# Substitutions in a minibinder against histone H1.0-A

The target is the H15 domain of histone H1.0-A from Xenopus laevis.

Target sequence: DHPKYSDMILDAVQAEKSRSGSSRQSIQKYIKNNYTVGENADSQIKLSIKRLVTSGTLKQTKGVGASGSFRLAK

Starting binder: FEEPERELRSFFTDEDQRRVVSRFIRRLERAYNRLDRRELERTIARYARILEGFAEGLSAEQRLEFNIEFSFMVDDIRQLLEKKLAAQ

The two are predicted to dock like this:
Amino acid sequence: DHPKYSDMILDAVQAEKSRSGSSRQSIQKYIKNNYTVGENADSQIKLSIKRLVTSGTLKQTKGVGASGSFRLAK
Amino acid sequence: FEEPERELRSFFTDEDQRRVVSRFIRRLERAYNRLDRRELERTIARYARILEGFAEGLSAEQRLEFNIEFSFMVDDIRQLLEKKLAAQ
């Protein structure tokens, strides 16, 4: 009833278009507002963000204080 | 707070470093229980620097994973505190 989490995350990041990146919270909010997702969505979002960053598709933005912001690597 | 402690400790095999992680988690828990946003942020900032130093001893891949997991934990705790404050 929804696309793969990786696709939804990329949609959210592209929709926000923030130079500093999208926080996990804003990605989660976008997905919950735009798709029908189950009760395990938060853990799936975390796993998929980690996969996207380790694969090089997303980049974790720099930040003191361990900001959780992510943007497209390209 | 046991799960984030376990997650962060798993990156380090040195017992002194693992003890520092445990102390970090205890201080975060204390700041949360006191609903003290300033103490929470101070604790995060201090230990982010310390743990970043520990992470320099990790492989590049492990350092990347650590940075991601650390940010997830910090964001979760910040959200939890804000929800509790809003419920006051």
């Amino acid at each position: 009833d929804h696309p793969k989490y990786s696709d939804m995350i990329l949609d959210a990041v592209q929709a926000e278009k923030s130079r500093s990146g999208s926080s996990r919270q804003s990605i989660q909010k976008y997905i919950k507002n735009n798709y029908t997702v189950g009760e395990n969505a938060d853990s799936q979002i975390k796993l998929s963000i980690k996969r996207l960053v380790t694969s090089g598709t997303l980049k974790q933005t720099k930040g003191v204080g361990a900001s959780g912001s992510f943007r497209l690597a390209k | 707070f046991e799960e984030p402690e376990r997650e962060l400790r798993s990156f380090f095999t040195d017992e002194d470093q693992r003890r520092v992680v445990s102390r970090f988690i205890r201080r975060l828990e204390r700041a949360y229980n006191r609903l003290d946003r300033r103490e929470l942020e101070r604790t995060i900032a201090r230990y982010a620097r310390i743990l970043e130093g520990f992470a320099e001893g990790l492989s590049a891949e492990q350092r990347l994973e650590f940075n991601i997991e650390f940010s997830f934990m910090v964001d979760d705790i910040r959200q939890l505190l804000e929800k509790k404050l809003a419920a006051q």

Every structure and binding outcome here is a prediction, and nothing has been measured.

## 1. S10E/I68L/E69F

On the binder's fourth helix, I68 rests against target K50 and V53, and E69 forms a salt bridge with that lysine. S10, in helix 1, has no stable target contact. Against the starting design, this mutant loses on predicted affinity.

L68 keeps both contacts and adds target F70, but F69 finds no partner, and binder N67 loses its backbone hydrogen bond to target Q60. The lost polar contacts may outweigh the extra packing.

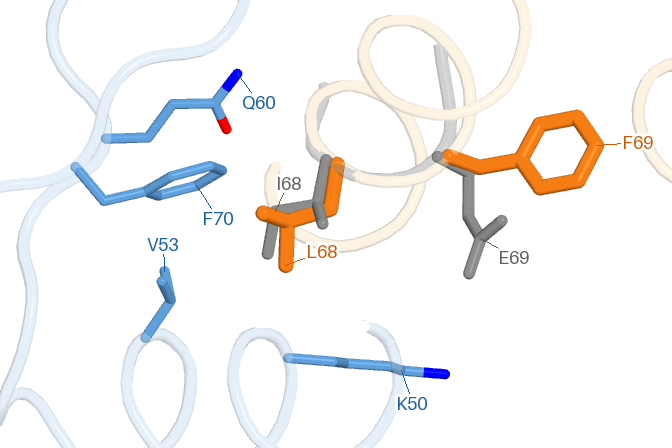
I68L and E69F, with old side chains gray, new ones orange, and target K50, V53, Q60 and F70 blue. The close-ups each come from a single predicted structure, whose polar contacts are dashed; only those that persist from model to model count as bonds in the text.

## 2. L64Y/I68Q/Q79R

Binder L64 grazes target V53, I68 lies against target K50 and V53, and Q79 meets target Q25. With these substitutions, predicted affinity falls sharply.

No reliable pose emerges. A polar glutamine may suit the nonpolar surface at target V53 poorly, though the bulkier Y64 or cationic R79 could also be responsible.

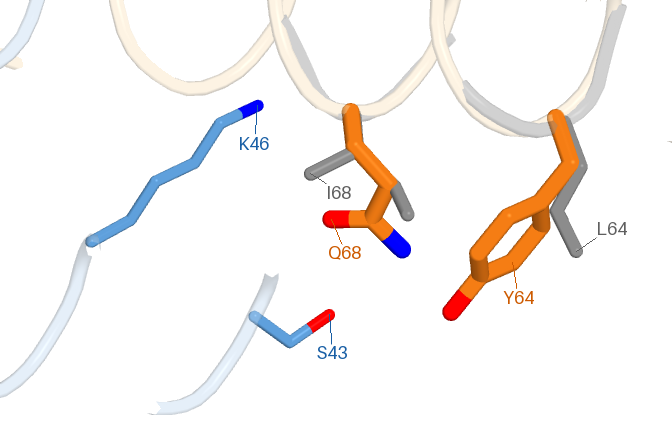
I68Q and L64Y, with the old binder superimposed on the new pose and target S43 and K46 drawn.

## 3. E61R/I68V/Q79E

Binder E61, also in helix 4, has no steady partner, while I68 touches target K50 and V53 and Q79 touches target Q25. The calculations indicate that these substitutions favor complex formation, and the mutant becomes the incumbent.

R61 now leans on target T54, and E79 only brushes target Q25. V68 retains the isoleucine's contacts, adding target F70 and a backbone hydrogen bond to target Q60. The smaller valine may let the helix seat more closely, but the credit cannot be divided among the three changes.

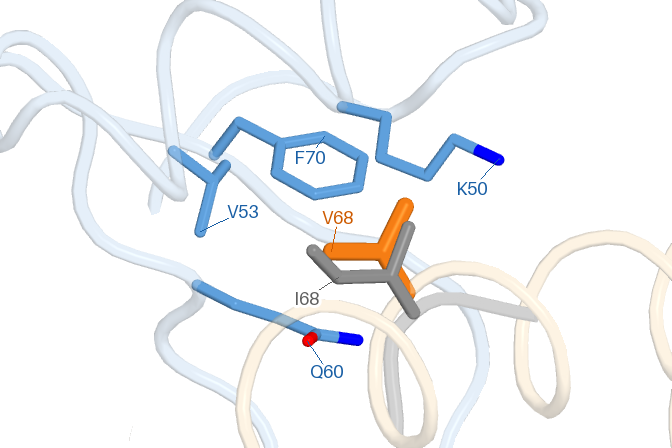
I68V beside target K50, V53, Q60 and F70.

## 4. A45E/F54Y/E69L

Binder A45 and F54, in helix 3, make no lasting target contact; E69 packs and pairs with target K50. Against the incumbent, the mutant roughly ties on predicted affinity and is not kept.

None of the new residues engages the target, and binder D75 leaves target Q25. The salt bridge from E69 therefore looks dispensable, unless the other substitutions compensate.

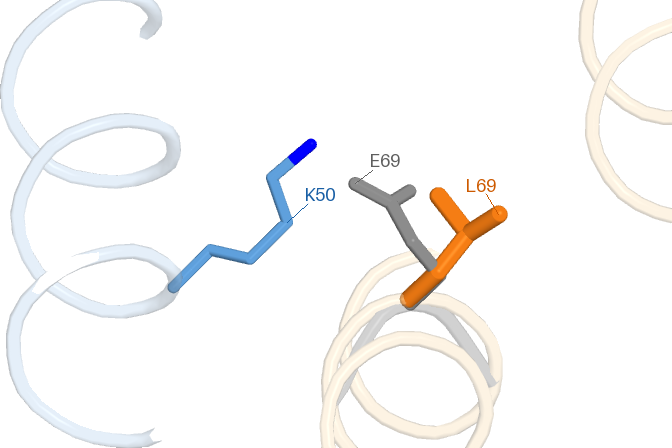
E69L beside target K50.

## 5. R61K/N67S/F72L

Binder R61 touches target T54, N67 has a backbone hydrogen bond to target Q60, and F72 nestles among target R24, K46, I49 and F70. Once these are replaced, computed affinity falls.

K61 and S67 keep the same partners, and binder E79 gains a salt bridge to target R24. However, L72 trades target I49 for K50, and binder L64 and E65 lose their packing. Leucine probably fills this pocket less well than an aromatic ring.

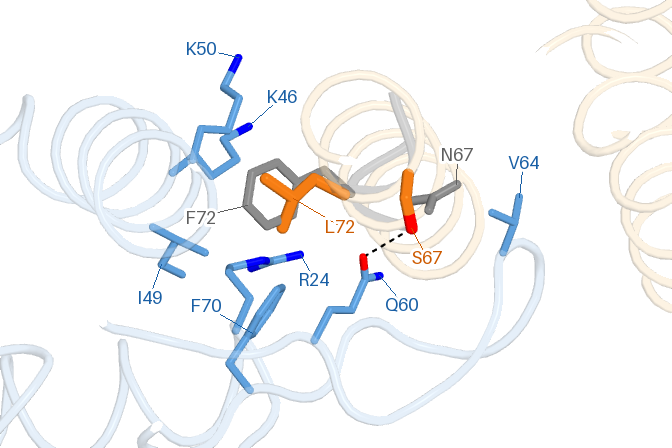
F72L and N67S among target R24, K46, I49, K50, Q60, V64 and F70.

## 6. N67Q/F72E/D75T

Binder N67 bonds to target Q60 and F72 fills the pocket. D75 contacts target Q25 and S67 and hydrogen-bonds to the backbone of target G68. By calculation, the substitutions strongly disfavor complex formation.

The pose is too uncertain to assign contacts. Burying a carboxylate beside target I49 and F70 would plausibly be costly, even with basic residues at the rim.

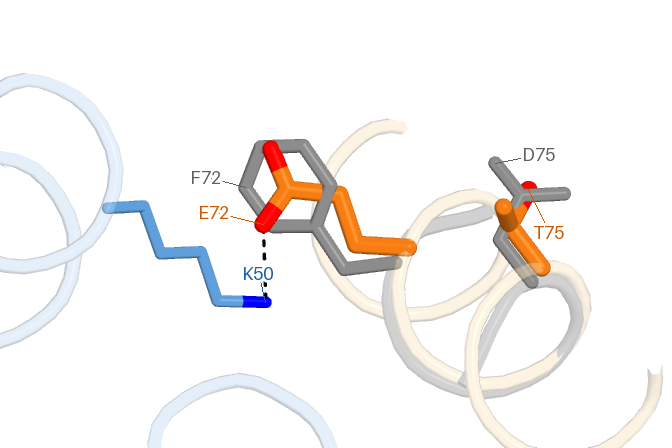
F72E and D75T, with the old binder overlaid on the new pose and target K50 drawn.

## 7. S71T/F72W/R78T

Next to the pocket residue F72, binder S71 hydrogen-bonds to target Q60; farther along, R78 bonds to the backbone of target G65. The mutant trails the incumbent in predicted affinity.

T71 keeps its bond and adds target G68, W72 swaps target F70 for I45, and T78 disengages. New salt bridges form elsewhere, but binder N67 loses its bond to target Q60. The larger ring may displace the helix, although its effect is not isolated.

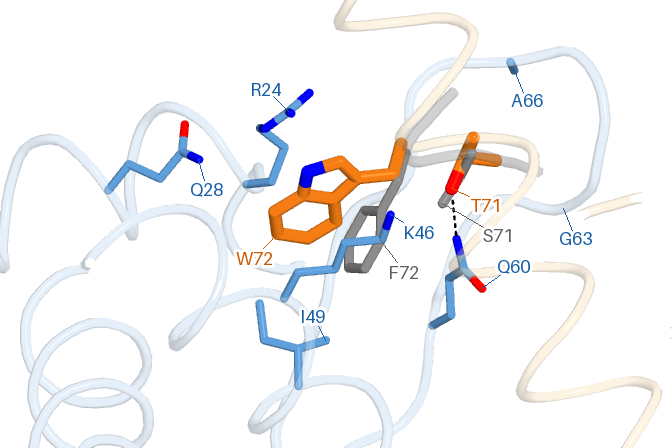
F72W and S71T among target R24, Q28, K46, I49, Q60, G63 and A66.

## 8. E52Y/V68K/R78I

Binder V68 sits against target K50, V53 and F70 and bonds to Q60. Binder R78 reaches target G65, while E52, in helix 3, has no regular partner. With these changes, modelled affinity drops steeply.

There is no dependable pose. K68 is the natural suspect, since it would put positive charge on a hydrophobic patch next to target K50.

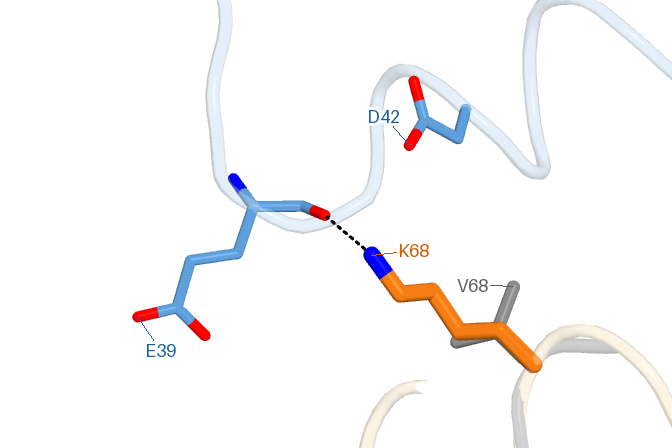
V68K, with the old binder superimposed on the new pose and target E39 and D42 drawn.

## 9. I44L/R61H/R78N

Binder I44 skims target G65, R78 bonds to that glycine's backbone, and R61 rests on target T54. The calculations indicate that this mutant disfavors complex formation.

H61 holds on to target T54, but L44 and N78 make no steady contact. Binder V74 picks up target G65, while E69 and D75 lose some packing. Asparagine may be too short to replace the arginine's hydrogen bond.

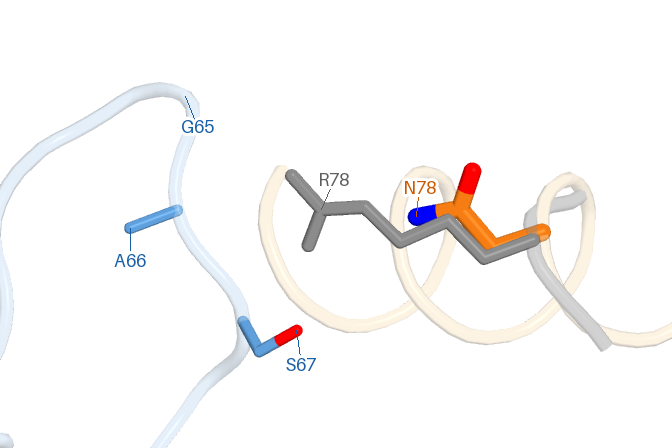
R78N near target G65, A66 and S67.

## 10. Q62R/V68I/R78K

Binder Q62 has no stable partner, V68 contacts target K50, V53, Q60 and F70, and R78 bonds to target G65. Against the incumbent, the mutant loses on computed affinity.

R62 stays unengaged and K78 merely grazes target S67. I68 gives up target F70 and Q60, and binder R61 and L64 lose their packing. This reversion supports, without proving, the idea that valine fits better than isoleucine.

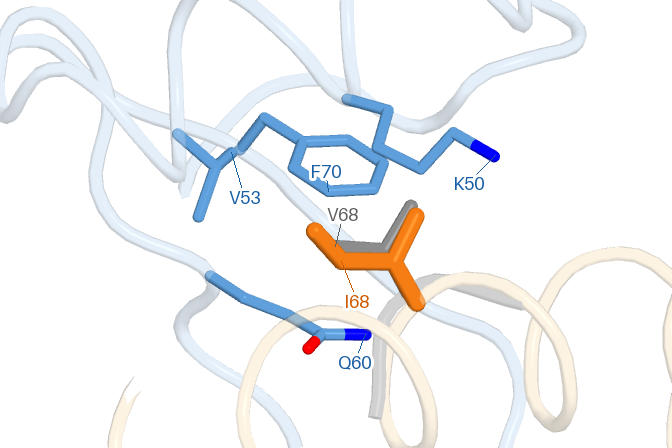
V68I beside target K50, V53, Q60 and F70.

## 11. T43I/I77L/L85I

Binder T43, in helix 3, and I77 and L85, in helix 4, lack steady target contacts. Through these substitutions predicted affinity rises, and all three are carried forward.

The replacements also stay off the target, and binder D75 loses target Q25. The contacts do not explain the gain; better packing within the binder is one possibility.

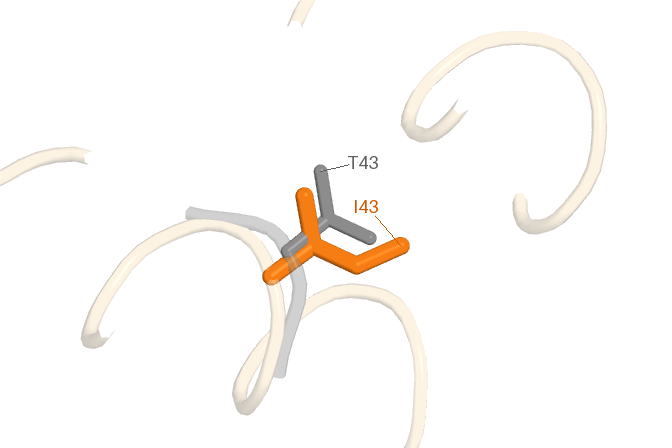
T43I, with no target residue close enough to draw.

## 12. F1L/R23E/L40I

Binder F1 at the N-terminus, R23 in helix 2 and L40 in helix 3 have no persistent target partners. In the calculations, the substitutions favor complex formation, giving a new incumbent.

No new contacts account for this. R23E makes the binder more negative, which might help at long range against a lysine-rich target.

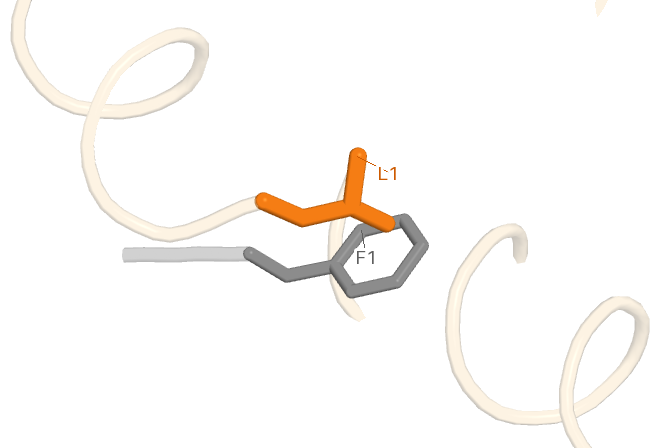
F1L, with no target residue near enough to show.

## 13. F72Y/D76E/R78T

Binder F72 occupies its pocket, D76 forms salt bridges with target R24 and K46, and R78 now only brushes target S67. The mutant falls behind the incumbent on predicted affinity.

Y72 still touches target R24 and K46 and hydrogen-bonds to the latter's backbone, but leaves target I49 and F70. E76 and T78 find no partners, though packing on target V64 and G65 increases elsewhere. The hydroxyl may draw the ring off the hydrophobic floor, and the longer acid may misplace its charge.

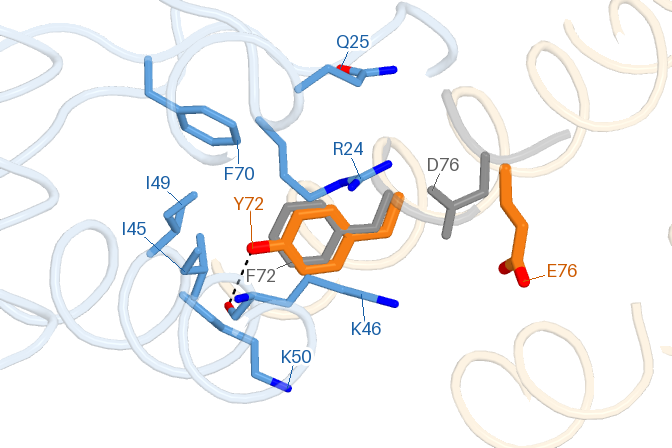
F72Y and D76E among target R24, Q25, I45, K46, I49, K50 and F70.

## 14. E52Y/L64Y/D75H

In the incumbent, E52 lies against target V64, L64 against target V53 and T54, and D75 against target S67. With these replaced, expected affinity falls sharply.

No trustworthy pose is found. Both mutants carrying L64Y fare this way, suggesting crowding, but so do both carrying E52Y, so the cause is unresolved.

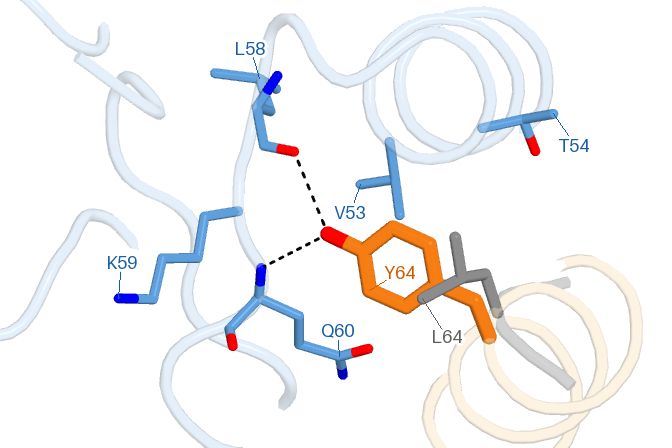
L64Y near target V53, T54, L58, K59 and Q60.

## What this target wants from a binder

The best design is mutant 12, which carries F1L/R23E/L40I/T43I/E61R/I68V/I77L/Q79E/L85I. It is predicted to bind far better than the starting design, through a confidently modelled interface.

Final binder: LEEPERELRSFFTDEDQRRVVSEFIRRLERAYNRLDRREIERIIARYARILEGFAEGLSARQRLEFNVEFSFMVDDLRELLEKKIAAQ

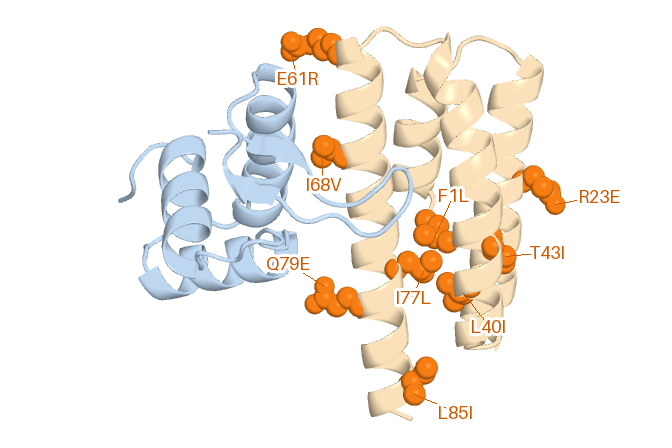
The final complex, with the target pale blue, the binder pale orange and side chains that differ from the start as orange spheres.

The predictions favor an interface carried by binder helix 4, with two hydrophobic anchors: a compact valine at 68 against target K50, V53 and F70, and phenylalanine at 72 among target R24, K46, I49 and F70.

Around these, they favor aspartate at 76 to pair with target R24 and K46, and N67 and S71 to hydrogen-bond with target Q60. Binder R61, L64 and E65 supply aliphatic packing along the target helix bearing K50, V53 and T54. The salt bridge from binder E69 appears optional, and changes outside the interface can improve predicted binding.

Because substitutions always come in groups, the warnings are inferences. The predictions argue against polar or charged residues at binder position 68, tyrosine at 52 or 64, a longer acid at 76, and replacing F72, even with another aromatic.